The target is an XRE family transcriptional regulator from Lachnospiraceae bacteria. The site considered here is mostly helical, with a few loop residues, and mixes charged and hydrophobic side chains.

Target sequence: MKNRILKIRKDNKLTQDAFAERLNLSKNFVWMLEKGERIASDRTIADICREFSVNERWIRTGEGEMYKEIEDEVAEVVSELLEESNPFYDLIIGIMETYQGLDSKSQELLKNSAQRLLDNLKKRD

The binder is a 116-residue nanobody, which begins as: EVQLVESGGGLVQAGGSLRLFCAASGFTFSSSIMAWLRQAPGKRREWVALITSSGKALYADSVKDRFTISRDNAKNTVSLQMNSLKPEDTAIYFCARLFGIIFDLWGQGTQVTVSS

All structures and outcomes here are computed predictions, and none comes from an experiment. Numbering runs sequentially along each chain, following no antibody scheme. Each design is made from, and compared with, the best so far, called the parent.

## Design 1

Problem: The starting nanobody cannot be placed reliably on the target, so its contacts are unknown. What does Leu58Phe in CDR2 do?

Solution: It ranks about the same and is not kept. Phe58 lies against target Ala75, Glu76 and Ser79, without evident benefit.

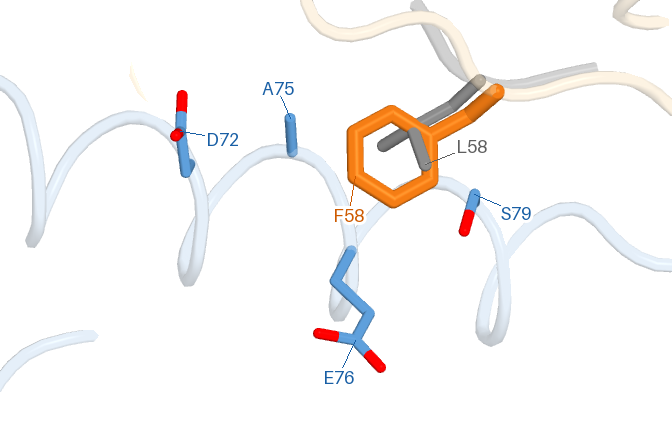
Leu58Phe, with the old side chain gray, the new one orange, and target Asp72, Ala75, Glu76 and Ser79 blue. Throughout, dashed lines are the polar contacts of just the one model drawn; a bond that most other predictions lack is treated as absent in the text.

## Design 2

Problem: How does Ser53Ala/Asp104Lys, spanning CDR2 and CDR3, fare?

Solution: It ranks worse, and placement stays uncertain. No contacts reveal whether the lost hydroxyl or the reversed charge is responsible.

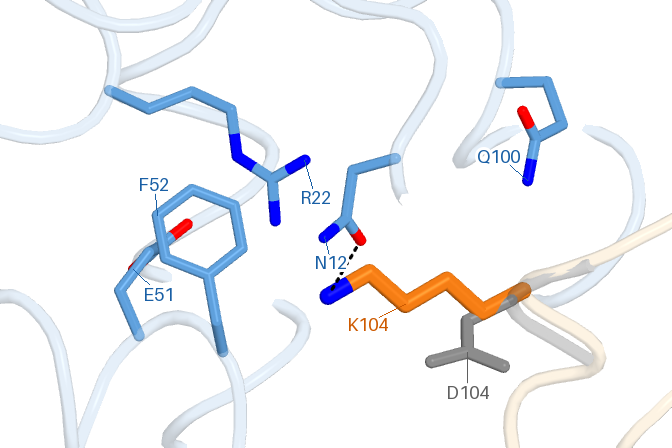
Asp104Lys near target Glu51, Phe52 and Gln100, with the parent overlaid on the new pose.

## Design 3

Problem: Thr52Ser/Asp104Glu removes a methyl in CDR2 and lengthens an acid in CDR3. What follows?

Solution: The pair ranks better and becomes the parent. Ser52 hydrogen-bonds to target Asp72. Glu104 forms salt bridges with target Arg57 and Lys111 and contacts target Tyr99 and Gln100, though near the target's like-charged Glu63. Longer reach may help, but this design does not separate the changes.

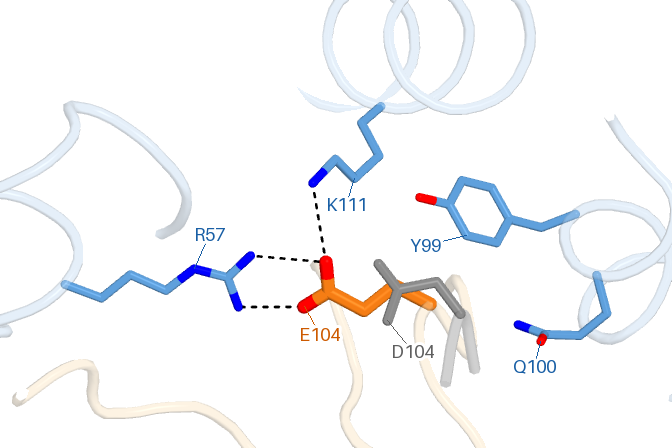
Asp104Glu with target Arg57, Tyr99, Gln100 and Lys111.

## Design 4

Problem: CDR3's Gly100 only grazes target Val74, Val78 and Leu118. What comes of Gly100Tyr?

Solution: The calculation favors it, and it is kept. Tyr100 rests against target Gly64, Val74, Gln115 and Leu118 and hydrogen-bonds to Glu65, probably filling vacant space while anchoring its hydroxyl.

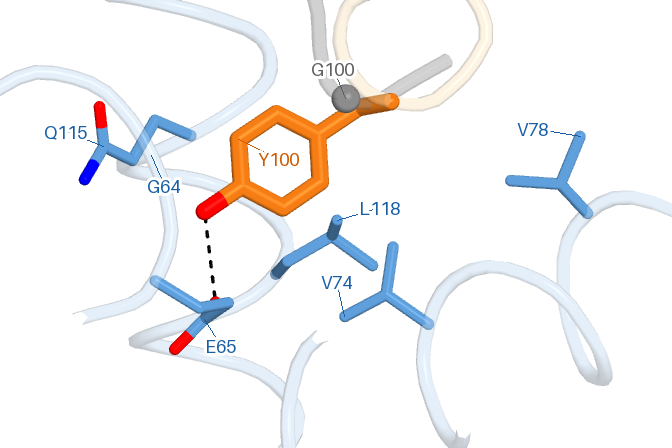
Gly100Tyr with target Glu65, Val74, Gln115 and Leu118.

## Design 5

Problem: Ile33 in CDR1 touches target Glu71 and Ala75. Does Ile33Val, one carbon smaller, matter?

Solution: It ranks far worse. No dependable pose remains, suggesting that isoleucine's extra reach helps seat the loop.

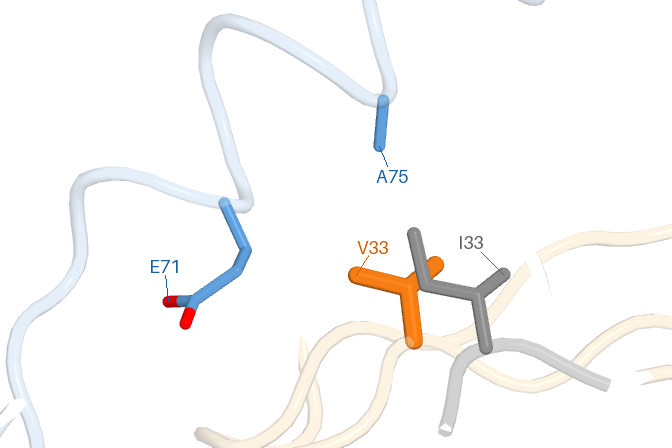
Ile33Val with target Glu71 and Ala75.

## Design 6

Problem: CDR3's Phe99 contacts target Arg57, Glu63, Gly64, Lys111 and Gln115. What does Phe99Gln do?

Solution: The modelled interaction gets much weaker. Gln99 retains only target Lys111, and binder Tyr100 loses its hydrogen bond. A flexible amide probably cannot replace the ring's broad packing surface.

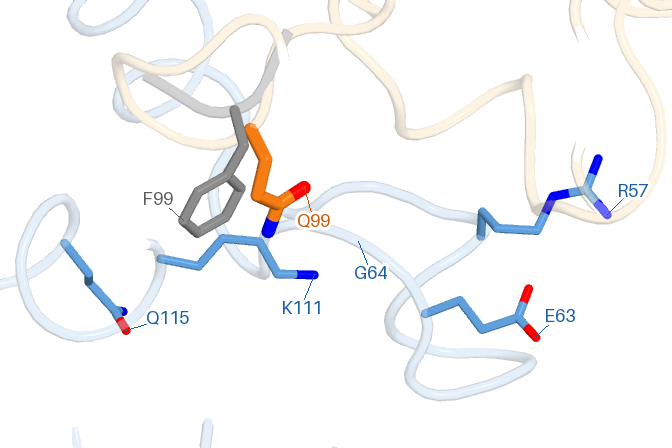
Phe99Gln with target Arg57, Glu63, Gly64 and Lys111.

## Design 7

Problem: What if Phe99His offers those same target residues a different ring?

Solution: The calculation strongly disfavors it, and placement becomes unreliable. Histidine may be too small and polar here.

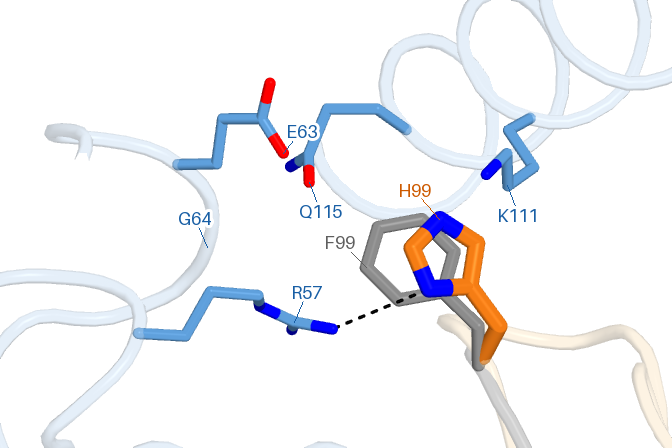
Phe99His with target Arg57, Glu63, Gly64 and Lys111.

## Design 8

Problem: Ser54 in CDR2 touches target Lys68 and hydrogen-bonds to Asp72. How does Ser54Arg fare?

Solution: It is expected to reduce affinity sharply. With no trustworthy pose, crowding or repulsion from target Lys68 is only a guess.

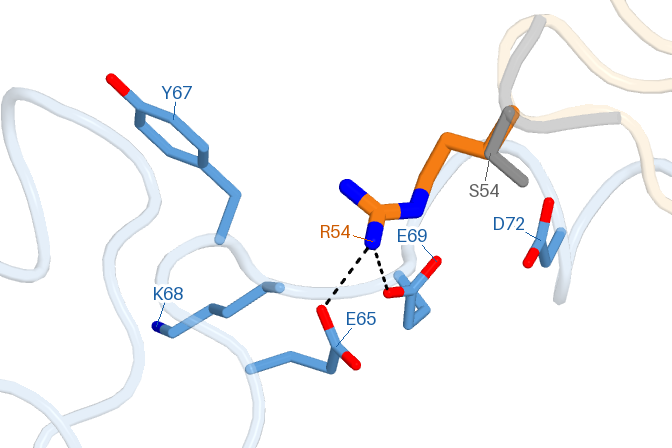
Ser54Arg with target Glu65, Lys68 and Asp72.

## Design 9

Problem: CDR2's Ser52 and Ser53 hydrogen-bond to target Asp72 and Glu71, respectively. What does Ser52Arg/Ser53Ala bring?

Solution: The design ranks far worse and has no settled pose. Losing two hydroxyls suited to these acids is a plausible cause, as is arginine's bulk.

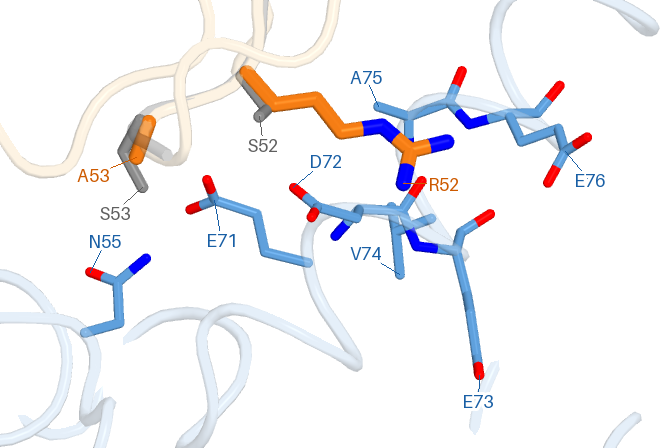
Ser52Arg/Ser53Ala overlaid on the parent's pose, near target Glu71 and Asp72.

## Design 10

Problem: Binder Ser54 meets target Lys68 and Asp72, while binder Phe99 lies among target Arg57, Glu63, Gly64, Lys111 and Gln115. What about Ser54Tyr/Phe99Tyr?

Solution: The pair is disfavored by the calculation. Tyr54 keeps serine's contacts, but Tyr99 touches only target Lys111 and Ala114, and binder Ser52 loses its hydrogen bond. Added bulk may shift the loops.

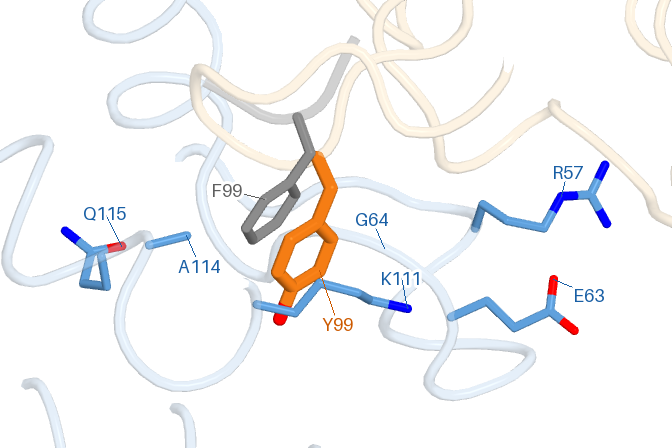
Phe99Tyr, one of the pair, with target Arg57, Lys111 and Ala114.

## Design 11

Problem: Binder Tyr100 spans target Gly64, Glu65, Val74, Gln115 and Leu118. What happens with Tyr100Val?

Solution: Predicted binding weakens greatly. Val100 reaches only target Ala114, Gln115 and Leu118, and binder Phe99 loses packing too. Valine seems too short to bridge the target's helix and loop.

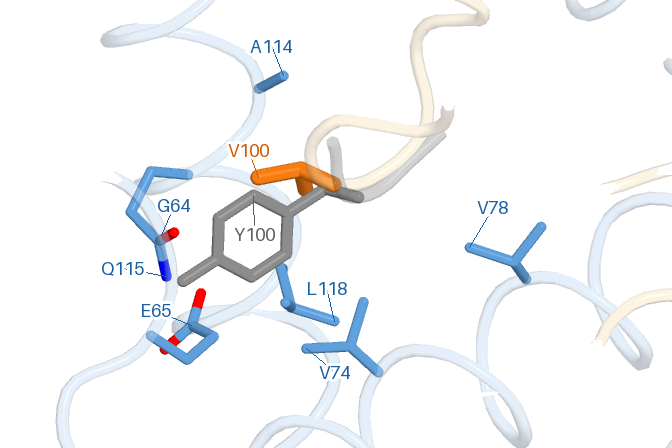
Tyr100Val with target Glu65, Val74, Ala114 and Leu118.

## Design 12

Problem: Binder Phe99 sits against target Arg57, Glu63, Gly64, Lys111 and Gln115. What does Phe99Tyr do alone?

Solution: It ranks better and is carried forward. Tyr99 keeps most of that packing, trades target Gln115 for Ala114, and hydrogen-bonds to the backbone of target Gly64, a likely source of the gain. Design 10's setback therefore points to Ser54Tyr, alone or in combination.

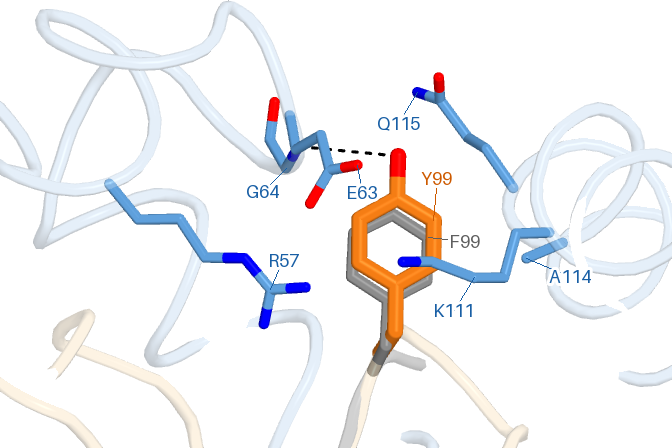
Phe99Tyr with target Arg57, Gly64, Lys111 and Ala114.

## Design 13

Problem: Binder Glu104 pairs with target Arg57 and Lys111. How does reverting it, Glu104Asp, turn out?

Solution: It ranks far worse, leaving no reliable pose. The charge is unchanged, so glutamate's length is probably what allows the salt bridges.

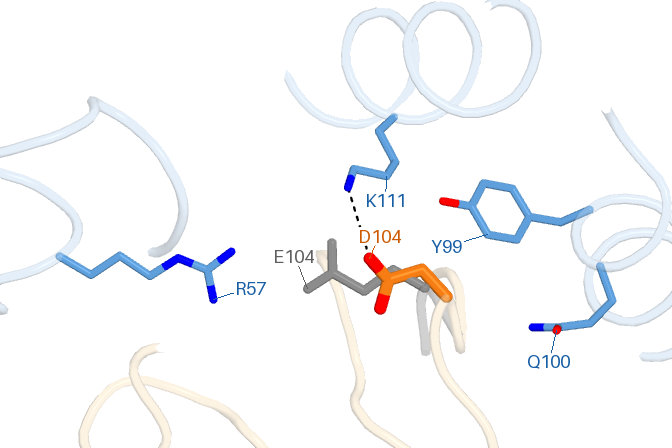
Glu104Asp with target Arg57 and Lys111.

## Design 14

Problem: CDR2's Lys56 lies along target Asp72 and Glu76, forming a salt bridge with the latter. What does Lys56Arg do?

Solution: The modelled interaction becomes much weaker. The bridge survives, but packing against target Glu76 goes, and binder Ser54 and Tyr100 also lose some packing. These modest losses do not fully explain the drop.

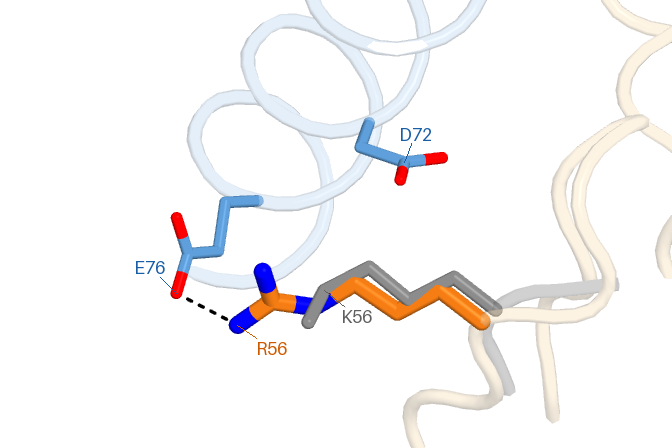
Lys56Arg with target Asp72 and Glu76.

## Design 15

Problem: Binder Ser52 bonds to target Asp72, and CDR3's Ile101 nestles among target Val78, Leu81, Ile92, Leu117 and Leu118. How does Ser52Arg/Ile101Asn fare?

Solution: It is heavily disfavored by the calculation and cannot be placed with confidence. Burying an amide among hydrocarbons is probably costly, though Arg52 could also be responsible.

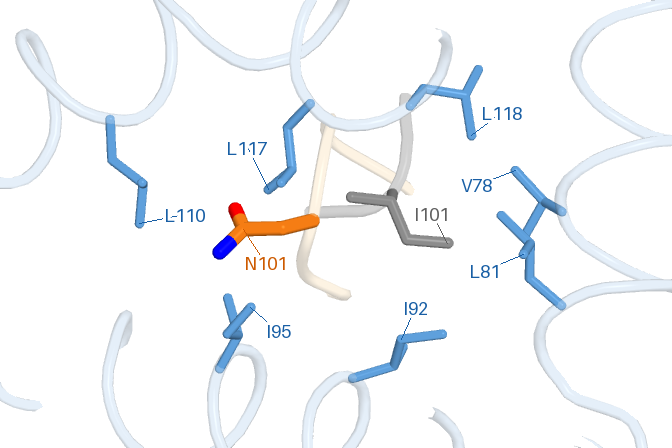
Ile101Asn overlaid on the parent's pose, near target Val78, Leu81, Ile92 and Leu117.

## Design 16

Problem: Binder Leu58 touches target Ala75, Glu76 and Ser79. What does Leu58Lys do?

Solution: The ranking is essentially unchanged, and the parent stays. Lys58 gains a salt bridge to target Glu76 but loses contact with Ala75, effects that may cancel.

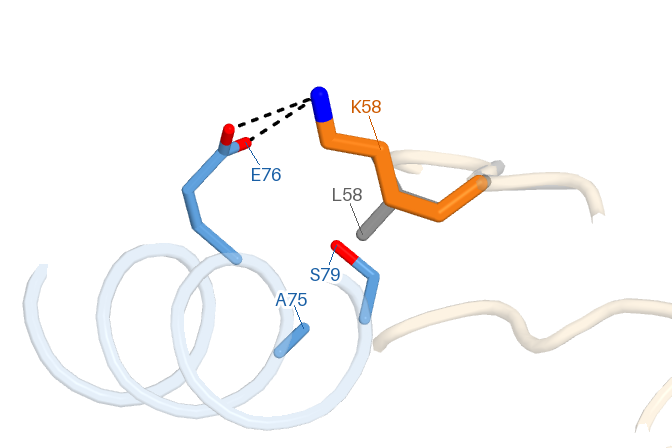
Leu58Lys with target Ala75, Glu76 and Ser79.

## Design 17

Problem: CDR2's Leu50 covers target Val78 and Ser79, while binder Glu104 bridges target Arg57 and Lys111. What results from Leu50Glu/Glu104Gln?

Solution: Affinity is expected to fall steeply, and no clear pose emerges. Placing charge on a nonpolar patch or neutralizing the bridging acid could each account for it.

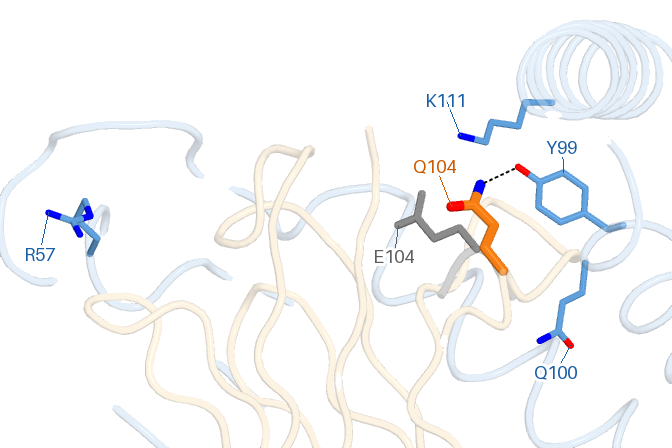
Glu104Gln with target Arg57 and Lys111.

## Design 18

Problem: Ser31 in CDR1 just brushes target Glu56 and Arg57. What comes of Ser31Gly?

Solution: It is expected to enhance affinity and is kept. Gly31's backbone hydrogen-bonds to target Asn55, perhaps because glycine lets the loop approach more closely.

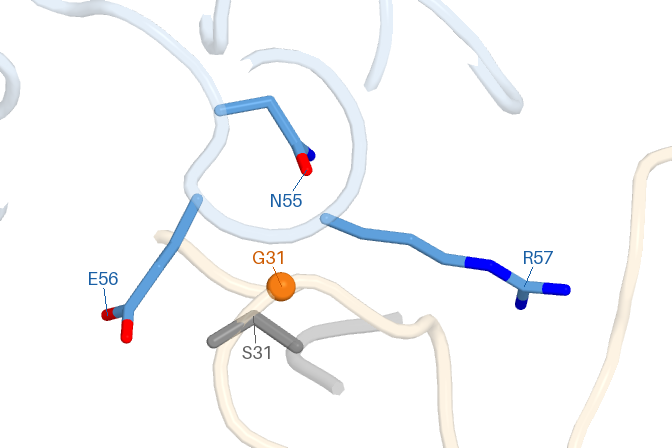
Ser31Gly with target Asn55, Glu56 and Arg57.

## What the target wants

The best design carries Ser31Gly/Thr52Ser/Phe99Tyr/Gly100Tyr/Asp104Glu. It ranks far better than the start, with a confidently predicted interface.

Final sequence: EVQLVESGGGLVQAGGSLRLFCAASGFTFSGSIMAWLRQAPGKRREWVALISSSGKALYADSVKDRFTISRDNAKNTVSLQMNSLKPEDTAIYFCARLYYIIFELWGQGTQVTVSS

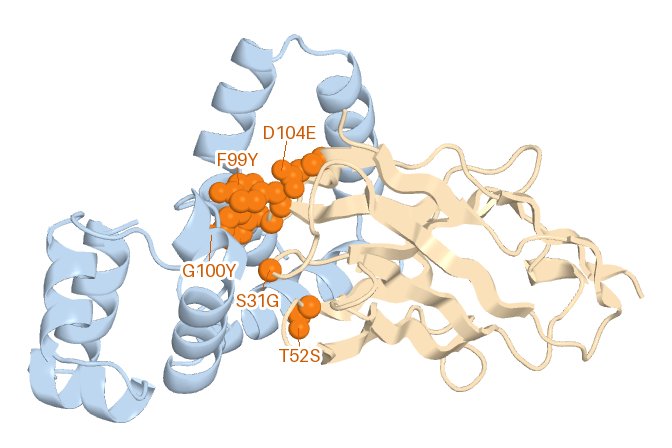
The final complex, with the target pale blue, the binder pale orange and changed side chains as orange spheres.

In CDR3, the predictions favor tyrosines at 99 and 100, which pack broadly and hydrogen-bond to the target's Gly64 and Glu65 loop. They also favor keeping hydrophobic Ile101 in the target's nonpolar patch, and a full-length glutamate at 104 to reach target Arg57 and Lys111.

Along the target helix bearing Glu71, Asp72 and Glu76, the favored binder presents small hydroxyls at 52 to 54, lysine at 56, and nonpolar Ile33 and Leu50. Glycine is preferred to serine at binder position 31, while 58 tolerates varied side chains. Framework residues Arg44, Trp47 and Trp106 extend the modelled interface, though no design tests them.

The predictions argue against shrinking binder residues 33, 99, 100 or 104 and against adding bulk among the CDR2 serines. Even conservative swaps such as Ile33Val, Lys56Arg and Glu104Asp carry a large predicted cost.